# Fitting a helical minibinder to an HTH-type transcriptional regulator

The target is a helix-turn-helix (HTH) transcriptional regulator from Bdellovibrionota, or possibly one domain of it. Its site is a largely helical surface with both nonpolar and charged side chains.

Target sequence: MSTSAPASAKKNKTVPHPELDALAERIGEFIQYWGFKRIHGKIWAHLYLSEVPLDATTLVKRLRVSKALVSFSIHDLLEYNVIREVARGRGRTVLFEANPDLTGIILNVLKLRERKMLTRITAAADHLGATAEGSLREMKVSPKKLGDMRELMNSAETVLDFVIGSGAESRDLFDGLKMMMPSAAD

The 64-residue binder presents two helices joined by a loop.

Starting binder sequence: SRRQRRDRRELAELEEEARELAERIQRRKERGEGGSPEGKRLFRRLLAVALRFFDVLRRWFASA

Co-folded model of the target and the binder:
């Protein structure tokens, strides 16, 4: 059970906490697997675990990174609805909190991140395929290999659609994401 | 190459397994049984199949 909070104008409650930092680091490594940056996972972890909303200044101090990096990272996280702005208090400081719908966040990340990347590859391959056949032949681009690539991208989009469309109603989805990480110590 | 042929064959098999699992999950949802232990097991299998699919796909890209 937790003890009473210490009196602490002197304790600097914004200094990094070693065990919280370690947990945030593991979450950052996990998020990096999904194509997000390590910093995104660290910010999310601090906000998710906090009992109170936090401002950007506190995040800068806890993570010991630049204001610019925190600002850009917060913008990205807001775009994906991974975090939310809290209604402003009396000052001009914006507070943030993690979106409490973990299942929705995970499905949104799959939909917006993985699917977007596959769609961009498919569009580039289609654009290349629209190039006149003579030009592709002069460059010695294999029509068969280009076709195979396009088929594989369509298959990948289909498999991703199966996962998203079948998305879990339960909170076991977080455990499922652990299975999607490379599980070895390596 | 032979590695690419094996990978394509595996990708096709994984996609078909994912399709079958998704259909079974959908049928359970239509019966109101999506949250059952069996429904959760099917989804975990679908996720494992998708993980292997994307692993093989990423290796195919890396080796091309």
């Amino acid at each position: 059970m937790s003890t009473s909070a210490p009196a602490s104008a002197k304790k600097n409650k914004t200094v990094p906490h070693p065990e919280l930092d370690a947990l945030a680091e593991r979450i950052g490594e996990f998020i990096q697997y999904w194509g997000f940056k390590r910093i995104h996972g660290k910010i999310w972890a601090h906000l998710y675990l906090s009992e109170v909303p936090l401002d950007a200044t506190t995040l800068v101090k806890r993570l010991r990174v630049s204001k610019a990096l925190v600002s850009f990272s917060i913008h990205d996280l807001l775009e994906y609805n991974v975090i939310r702005e809290v209604a402003r208090g009396r000052g001009r400081t914006v507070l943030f909190e993690a979106n409490p719908d973990l299942t929705g966040i995970i499905l949104n990340v799959l939909k917006l991140r993985e699917r977007k990347m596959l769609t961009r590859i498919t569009a580039a391959a289609d654009h290349l395929g629209a190039t006149a056949e003579g030009s592709l032949r002069e460059m010695k681009v294999s029509p068969k290999k280009l076709g195979d690539m396009r088929e594989l991208m369509n298959s990948a989009e289909t498999v991703l659609d199966f996962v998203i469309g079948s998305g879990a109603e339960s909170r076991d989805l977080f455990d499922g994401l652990k299975m999607m990480m490379p599980s070895a110590a390596d | 190459s032979r590695r690419q042929r094996r990978d394509r064959r595996e990708l096709a098999e994984l996609e078909e397994e994912a399709r079958e699992l998704a259909e079974r999950i959908q049928r359970r949802k239509e019966r109101g049984e999506g949250g059952s232990p069996e429904g959760k097991r099917l989804f975990r299998r679908l996720l494992a199949v998708a993980l292997r699919f994307f692993d093989v796909l990423r290796r195919w890209f890396a080796s091309a």

All structures and effects described here are model predictions, and none has been checked by experiment. Each variant is made from the running best and compared with it. Substitutions always refer to the binder.

## The first helix and the middle of the second

The first variant combines R19H and L51V, and predicted binding is essentially unchanged. Histidine at 19 rests against target F162, as arginine did. On the second helix, L51 lies against target M180, whereas the shorter valine only grazes M179 and M180. Neither contact seems very demanding, and the starting design remains the running best.

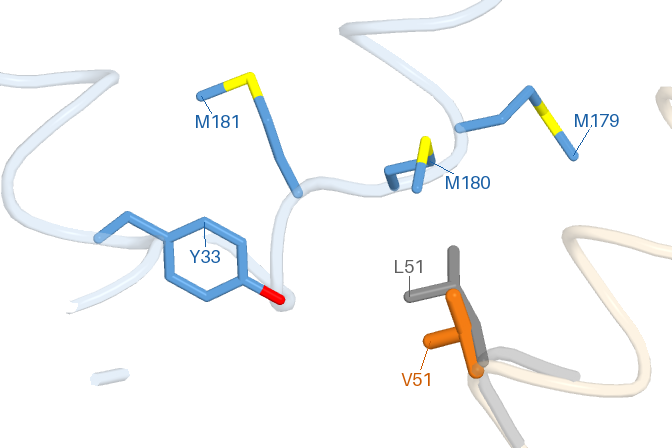
L51V near target Y33, M179 and M180, with the old side chain in gray, the new one in orange and target residues in blue. Throughout, dashed lines are the polar contacts of just the one model drawn; only those that persist from model to model count as bonds in the text.

With E15H and L51M, the modelled interface improves. Histidine keeps the glutamate's hydrogen bond to target S155 and its contact with V159, while also reaching T158. M51 finds different partners, target Y33 and W34, whose aromatic rings suit a flexible, sulfur-containing chain. Binder K29 also meets target E169. Either substitution could be responsible, and both are carried forward.

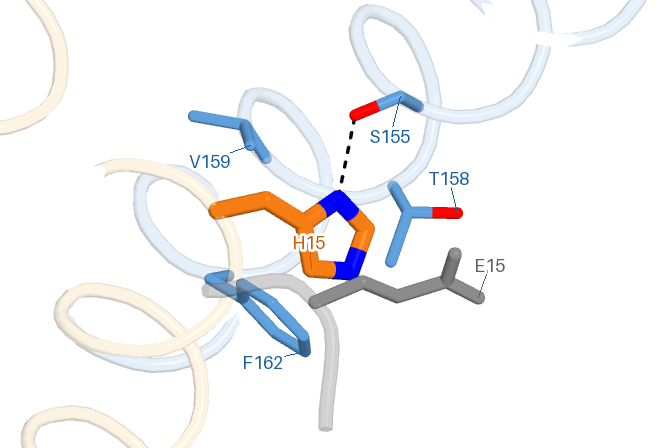
E15H beside target S155, T158, V159 and F162.

D55M and R58A, on the second helix, leave computed binding about level. D55 lies against target Y33 and R58 brushes it, but neither replacement holds a lasting contact. Binder M51 loses Y33 too. Contact with this ring appears dispensable at this stage, and the running best stands.

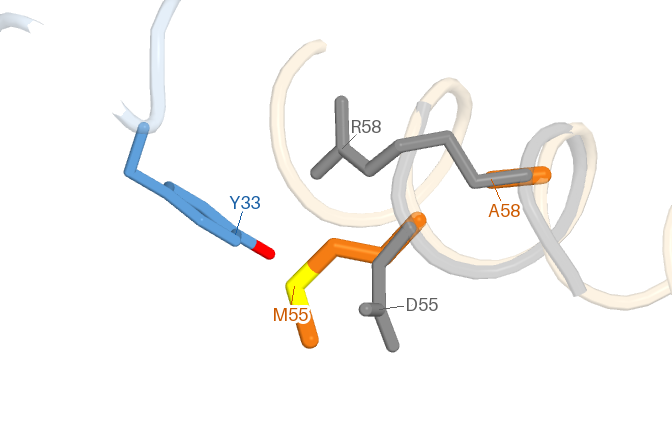
D55M and R58A near target Y33.

## Along the target helix from D148 to S166

Introducing L11Y and F61Y reduces predicted binding. On the first helix, Y11 keeps the leucine's contact with target L152, hydrogen-bonds to its backbone and reaches S155. Near the end of the second helix, Y61 retains target M153 but loses M149, and binder F54 separates from target L118. The new hydrogen bond may not repay the lost nonpolar packing, and the pair is dropped.

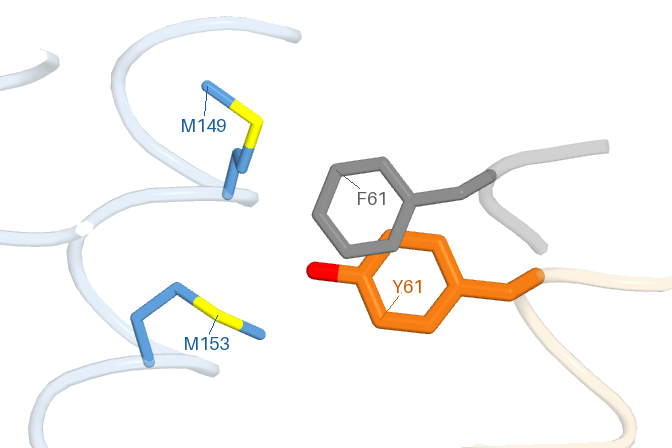
F61Y beside target M149 and M153.

The predicted effect of A18R, M51Q and F53A is strongly negative. The model cannot place this binder reliably, so only the former contacts offer clues. A18 sits against target F162, where arginine may not fit. M51 covers target Y33 and W34, and F53 spans S155, A156 and V159. A more polar chain at 51 and a missing ring at 53 could both weaken packing. None is kept.

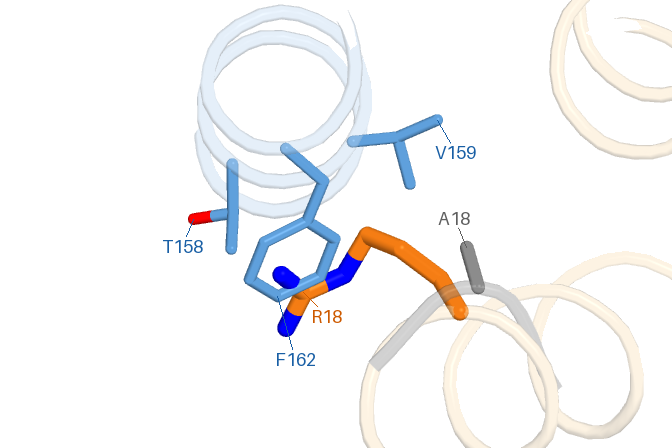
A18R near target T158, V159 and F162, with the variant superimposed on the earlier design's pose.

When R8E is paired with L57N, computed binding goes down. R8 forms salt bridges with target D148 and E151, whereas glutamate brings a negative charge close to D148. L57 nestles against target L152 and M153, but the polar asparagine only skims L152 and A156. Charge repulsion and poorer hydrophobic cover are both plausible causes, and the variant is set aside.

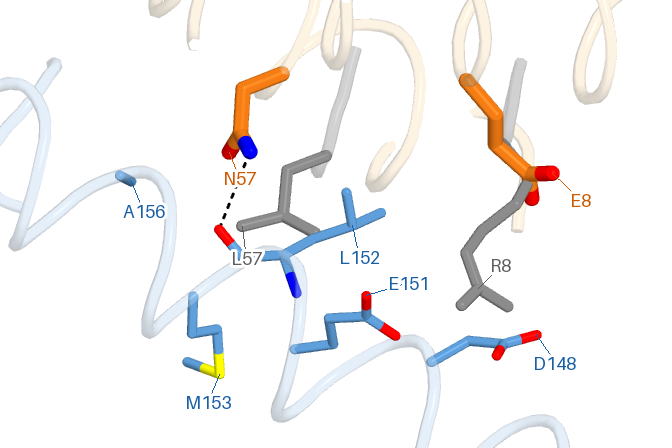
R8E and L57N among target D148, E151, L152, M153 and A156.

## The loop and the start of the second helix

G34P and L46I make no appreciable difference to predicted binding. The binder's loop glycine has no lasting partner, and proline only brushes target E169. Isoleucine at 46 keeps target F162 but gives up V163, while binder K29 leaves target E169. These small losses seem tolerable, and the running best is retained.

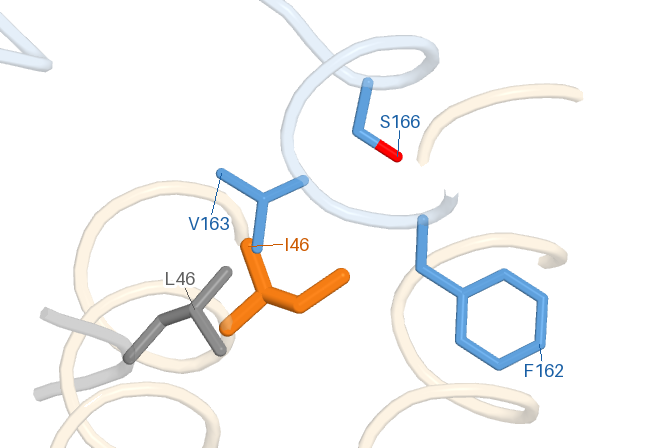
L46I beside target F162, V163 and S166.

The variant with A18M, L47Y and M51F is expected to be a weaker binder. M18 adds target V159 to the alanine's contact with F162. Where L47 only grazed target V163 and L177, tyrosine reaches A168 and hydrogen-bonds to its backbone. F51, however, keeps target W34 without Y33, and binder F43 and L57 lose target L173 and L152, respectively. The extra bulk may disturb the seating of the helices, and it is not carried forward.

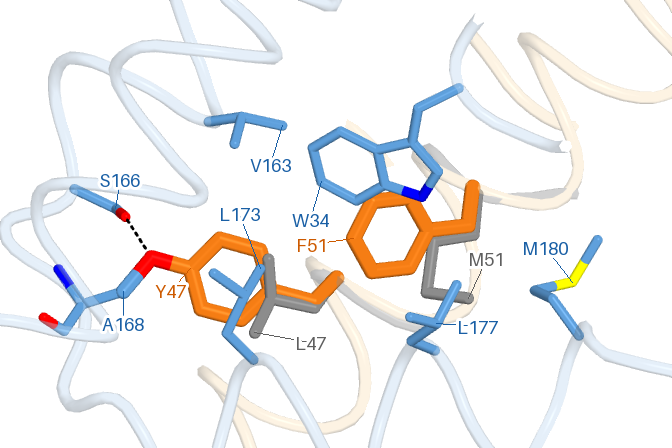
L47Y and M51F with target W34, V163, A168, L173 and L177, the old binder superimposed on the new pose.

After R8Q, F43Y and D55P, predicted binding is about the same. Glutamine gives up the salt bridges to target D148 and E151. Y43 stays against target S166 and G167, exchanges L173 for T103 and hydrogen-bonds to the backbone of V163. P55 touches target Y33 and W34. Unless these gains mask a cost, the salt bridges are expendable, which suggests that their loss alone does not explain the R8E and L57N result. The running best is unchanged.

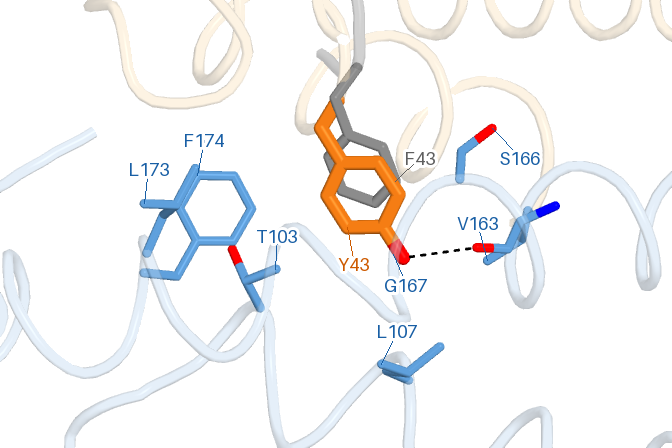
F43Y among target T103, V163, S166, G167 and L173.

## The two ends of the binder

Combining R8Q with L57E and F61G makes the modelled interface deteriorate sharply. No dependable bound arrangement emerges. Since R8Q was tolerated in the preceding variant, suspicion falls on the other two. L57E puts a charge where leucine met target L152 and M153, while F61G removes the ring covering M149 and M153 and may loosen the helix. All are discarded.

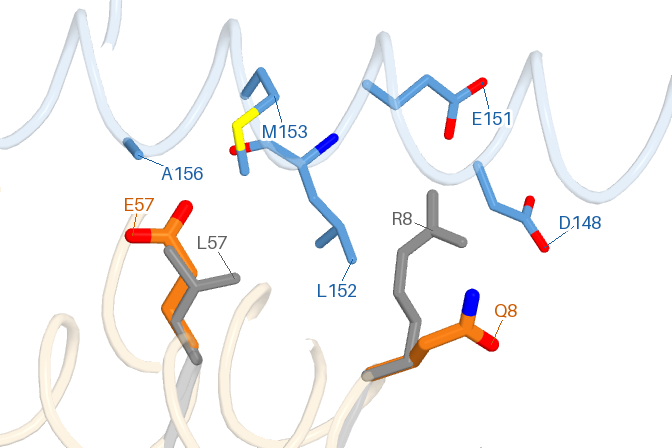
L57E and R8Q near target D148, E151, L152 and M153, with the variant superimposed on the earlier design's pose.

D7Y, R8A and H15V, all on the first helix, lower computed binding. Position 7 has no regular partner before or after, and A8 loses the arginine's contacts with target D148, E151 and L152. Valine at 15 keeps target V159 but loses T158 and the hydrogen bond to S155. That polar contact may matter, although its effect is not isolated. The running best stays.

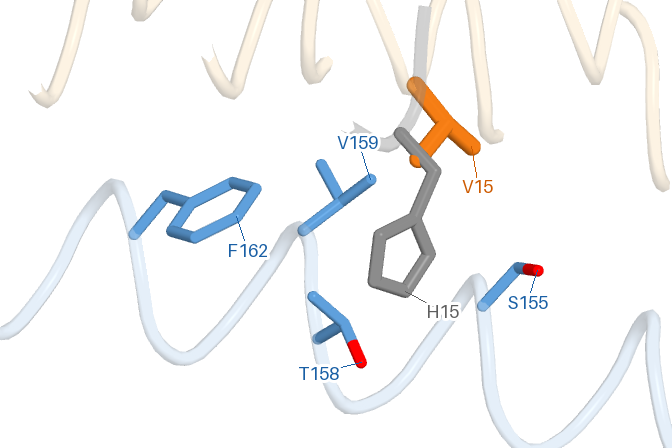
H15V beside target S155, T158, V159 and F162.

## The second helix and target residues 33–34 and 103–110

The predicted effect of R44E, A48F and R59K is positive. Direct contacts hardly explain it: none of the old side chains engages the target steadily, and of the new ones only E44 grazes T103. The binder does shift, however, bringing its L47 against target T103 and I106 and its M51 against I106, while its F43 leaves target L173 and M51 leaves Y33. The benefit may lie in this new seating, and the variant becomes the running best.

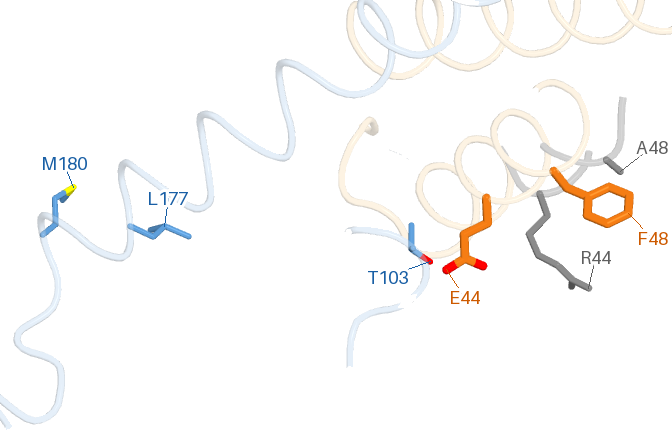
R44E and A48F with target T103, L177 and M180.

With G35N, R52F and D55A, computed binding goes up. Position 35, in the binder's loop, remains away from the target. F52 meets target W34, where arginine had no steady partner, and A55 fits against Y33 and W34, where aspartate only brushed Y33. Binder E44, F48 and A50 also settle against target T103, I106 and L110, respectively. Replacing charges with nonpolar groups plausibly suits the aromatic patch. All three are kept.

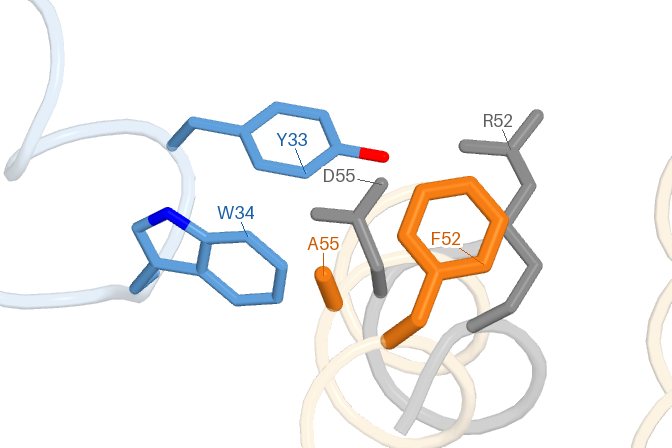
D55A and R52F beside target Y33 and W34.

Next come L47A, F48M and F53Y, and the modelled interface improves. A47 retains target I106 but releases T103 and L107, while binder F43 gains target T103 and V163. M48 touches target I106, as phenylalanine did. Y53 preserves the ring's contacts with target A156 and V159 and adds hydrogen bonds to S155 and the A156 backbone. Polar bonding without loss of packing is an attractive explanation, though the smaller residue at 47 may also help. This is the new running best.

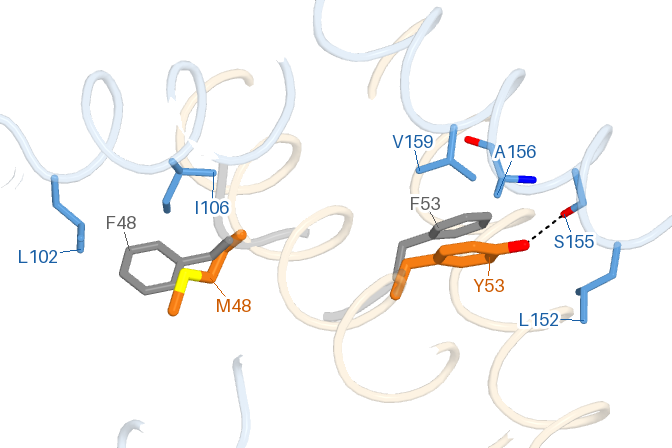
F53Y and F48M with target I106, S155, A156 and V159.

A50Y, M51F and L57M give what is expected to be a much weaker binder. A50 touches only target L110, whereas tyrosine also reaches V159, L160 and V163. F51 keeps target W34 but loses the methionine's contacts with I106 and V109. M57 holds target L152 and M153 and adds A156. Tyrosine may wedge the surfaces apart, and a rigid ring at 51 again covers less than methionine. The set is dropped.

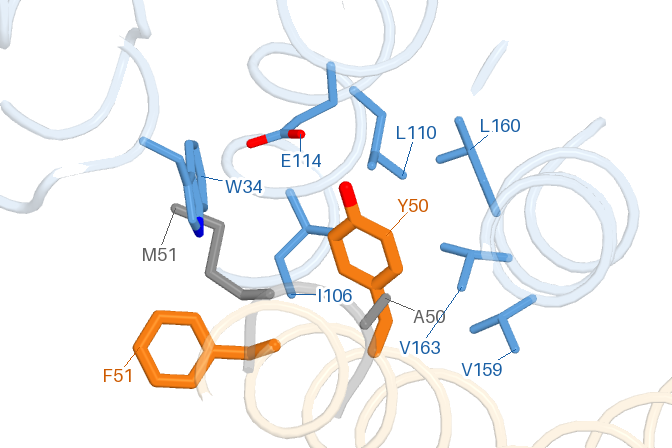
A50Y and M51F among target W34, I106, L110, V159, L160 and V163.

With L11I, N35L and F43M, predicted binding is greatly reduced. I11 only skims target L152, which leucine met firmly, and loop position 35 still has no partner. M43 keeps target S166 and G167 but loses the ring's contacts with T103, L107 and V163. Binder A50 also leaves target L110. Losing the ring that bridges two target helices is a likely contributor, and none of these substitutions is kept.

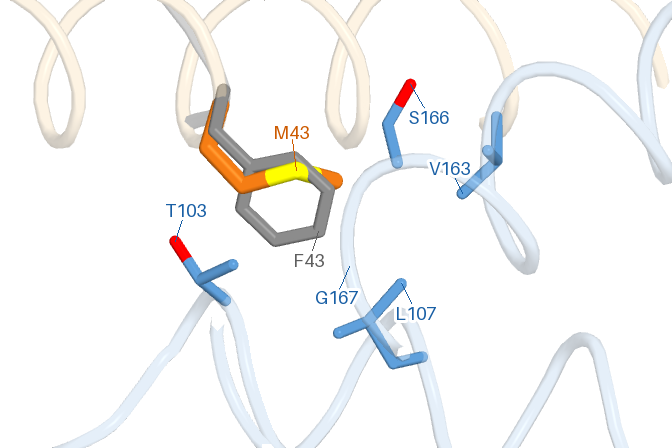
F43M among target T103, L107, V163, S166 and G167.

## What the predictions favor

The best design overall is the variant that introduced L47A, F48M and F53Y. It inherits E15H, G35N, R44E, L51M, R52F, D55A and R59K. Its interface is modelled with confidence, and its predicted binding is far better than that of the start.

Final binder sequence: SRRQRRDRRELAELHEEARELAERIQRRKERGEGNSPEGKRLFERLAMVAMFYFAVLRKWFASA

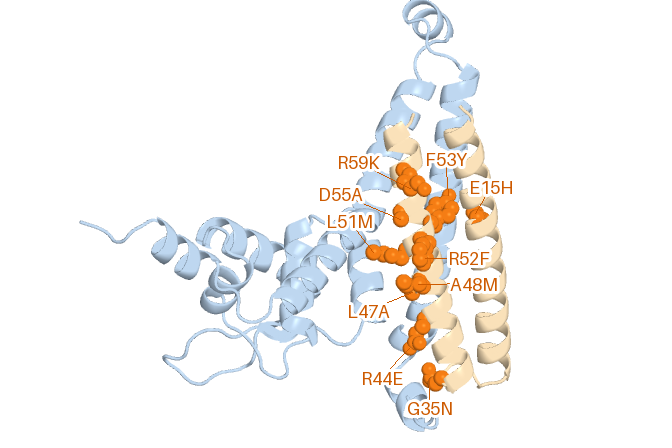
The final complex, with the target in pale blue, the binder in pale orange and side chains that differ from the start as orange spheres.

The predictions favor a mostly nonpolar second helix carrying the interface, although substitutions made in groups leave individual contributions uncertain. Binder position 43 suits an aromatic ring reaching from target T103 and L107 to V163 and S166. Alanines at 47 and 50 fit against target I106 and L110, and a flexible methionine at 51 links W34, I106 and V109. Binder F52 and A55 cover target Y33 and W34. Farther along, binder F54 spans target L110, L118 and L160, while binder L57, W60 and F61 cover target L152 and M153.

Polar groups appear most useful alongside packing, as where binder H15 and Y53 both hydrogen-bond to target S155 while touching V159. The first helix adds L11 against target L152 and R19 and A22 against F162. Salt bridges from binder K29 and R58 to target E169 and E114 are present, but seem secondary.

The patterns to avoid are those seen in variants with reduced predicted binding: bulky residues at binder positions 18 and 50, phenylalanine or glutamine at 51, polar residues at 57, a negative charge facing target D148, loss of hydrogen bonding at 15, and removal of the aromatic ring at 43, 53 or 61.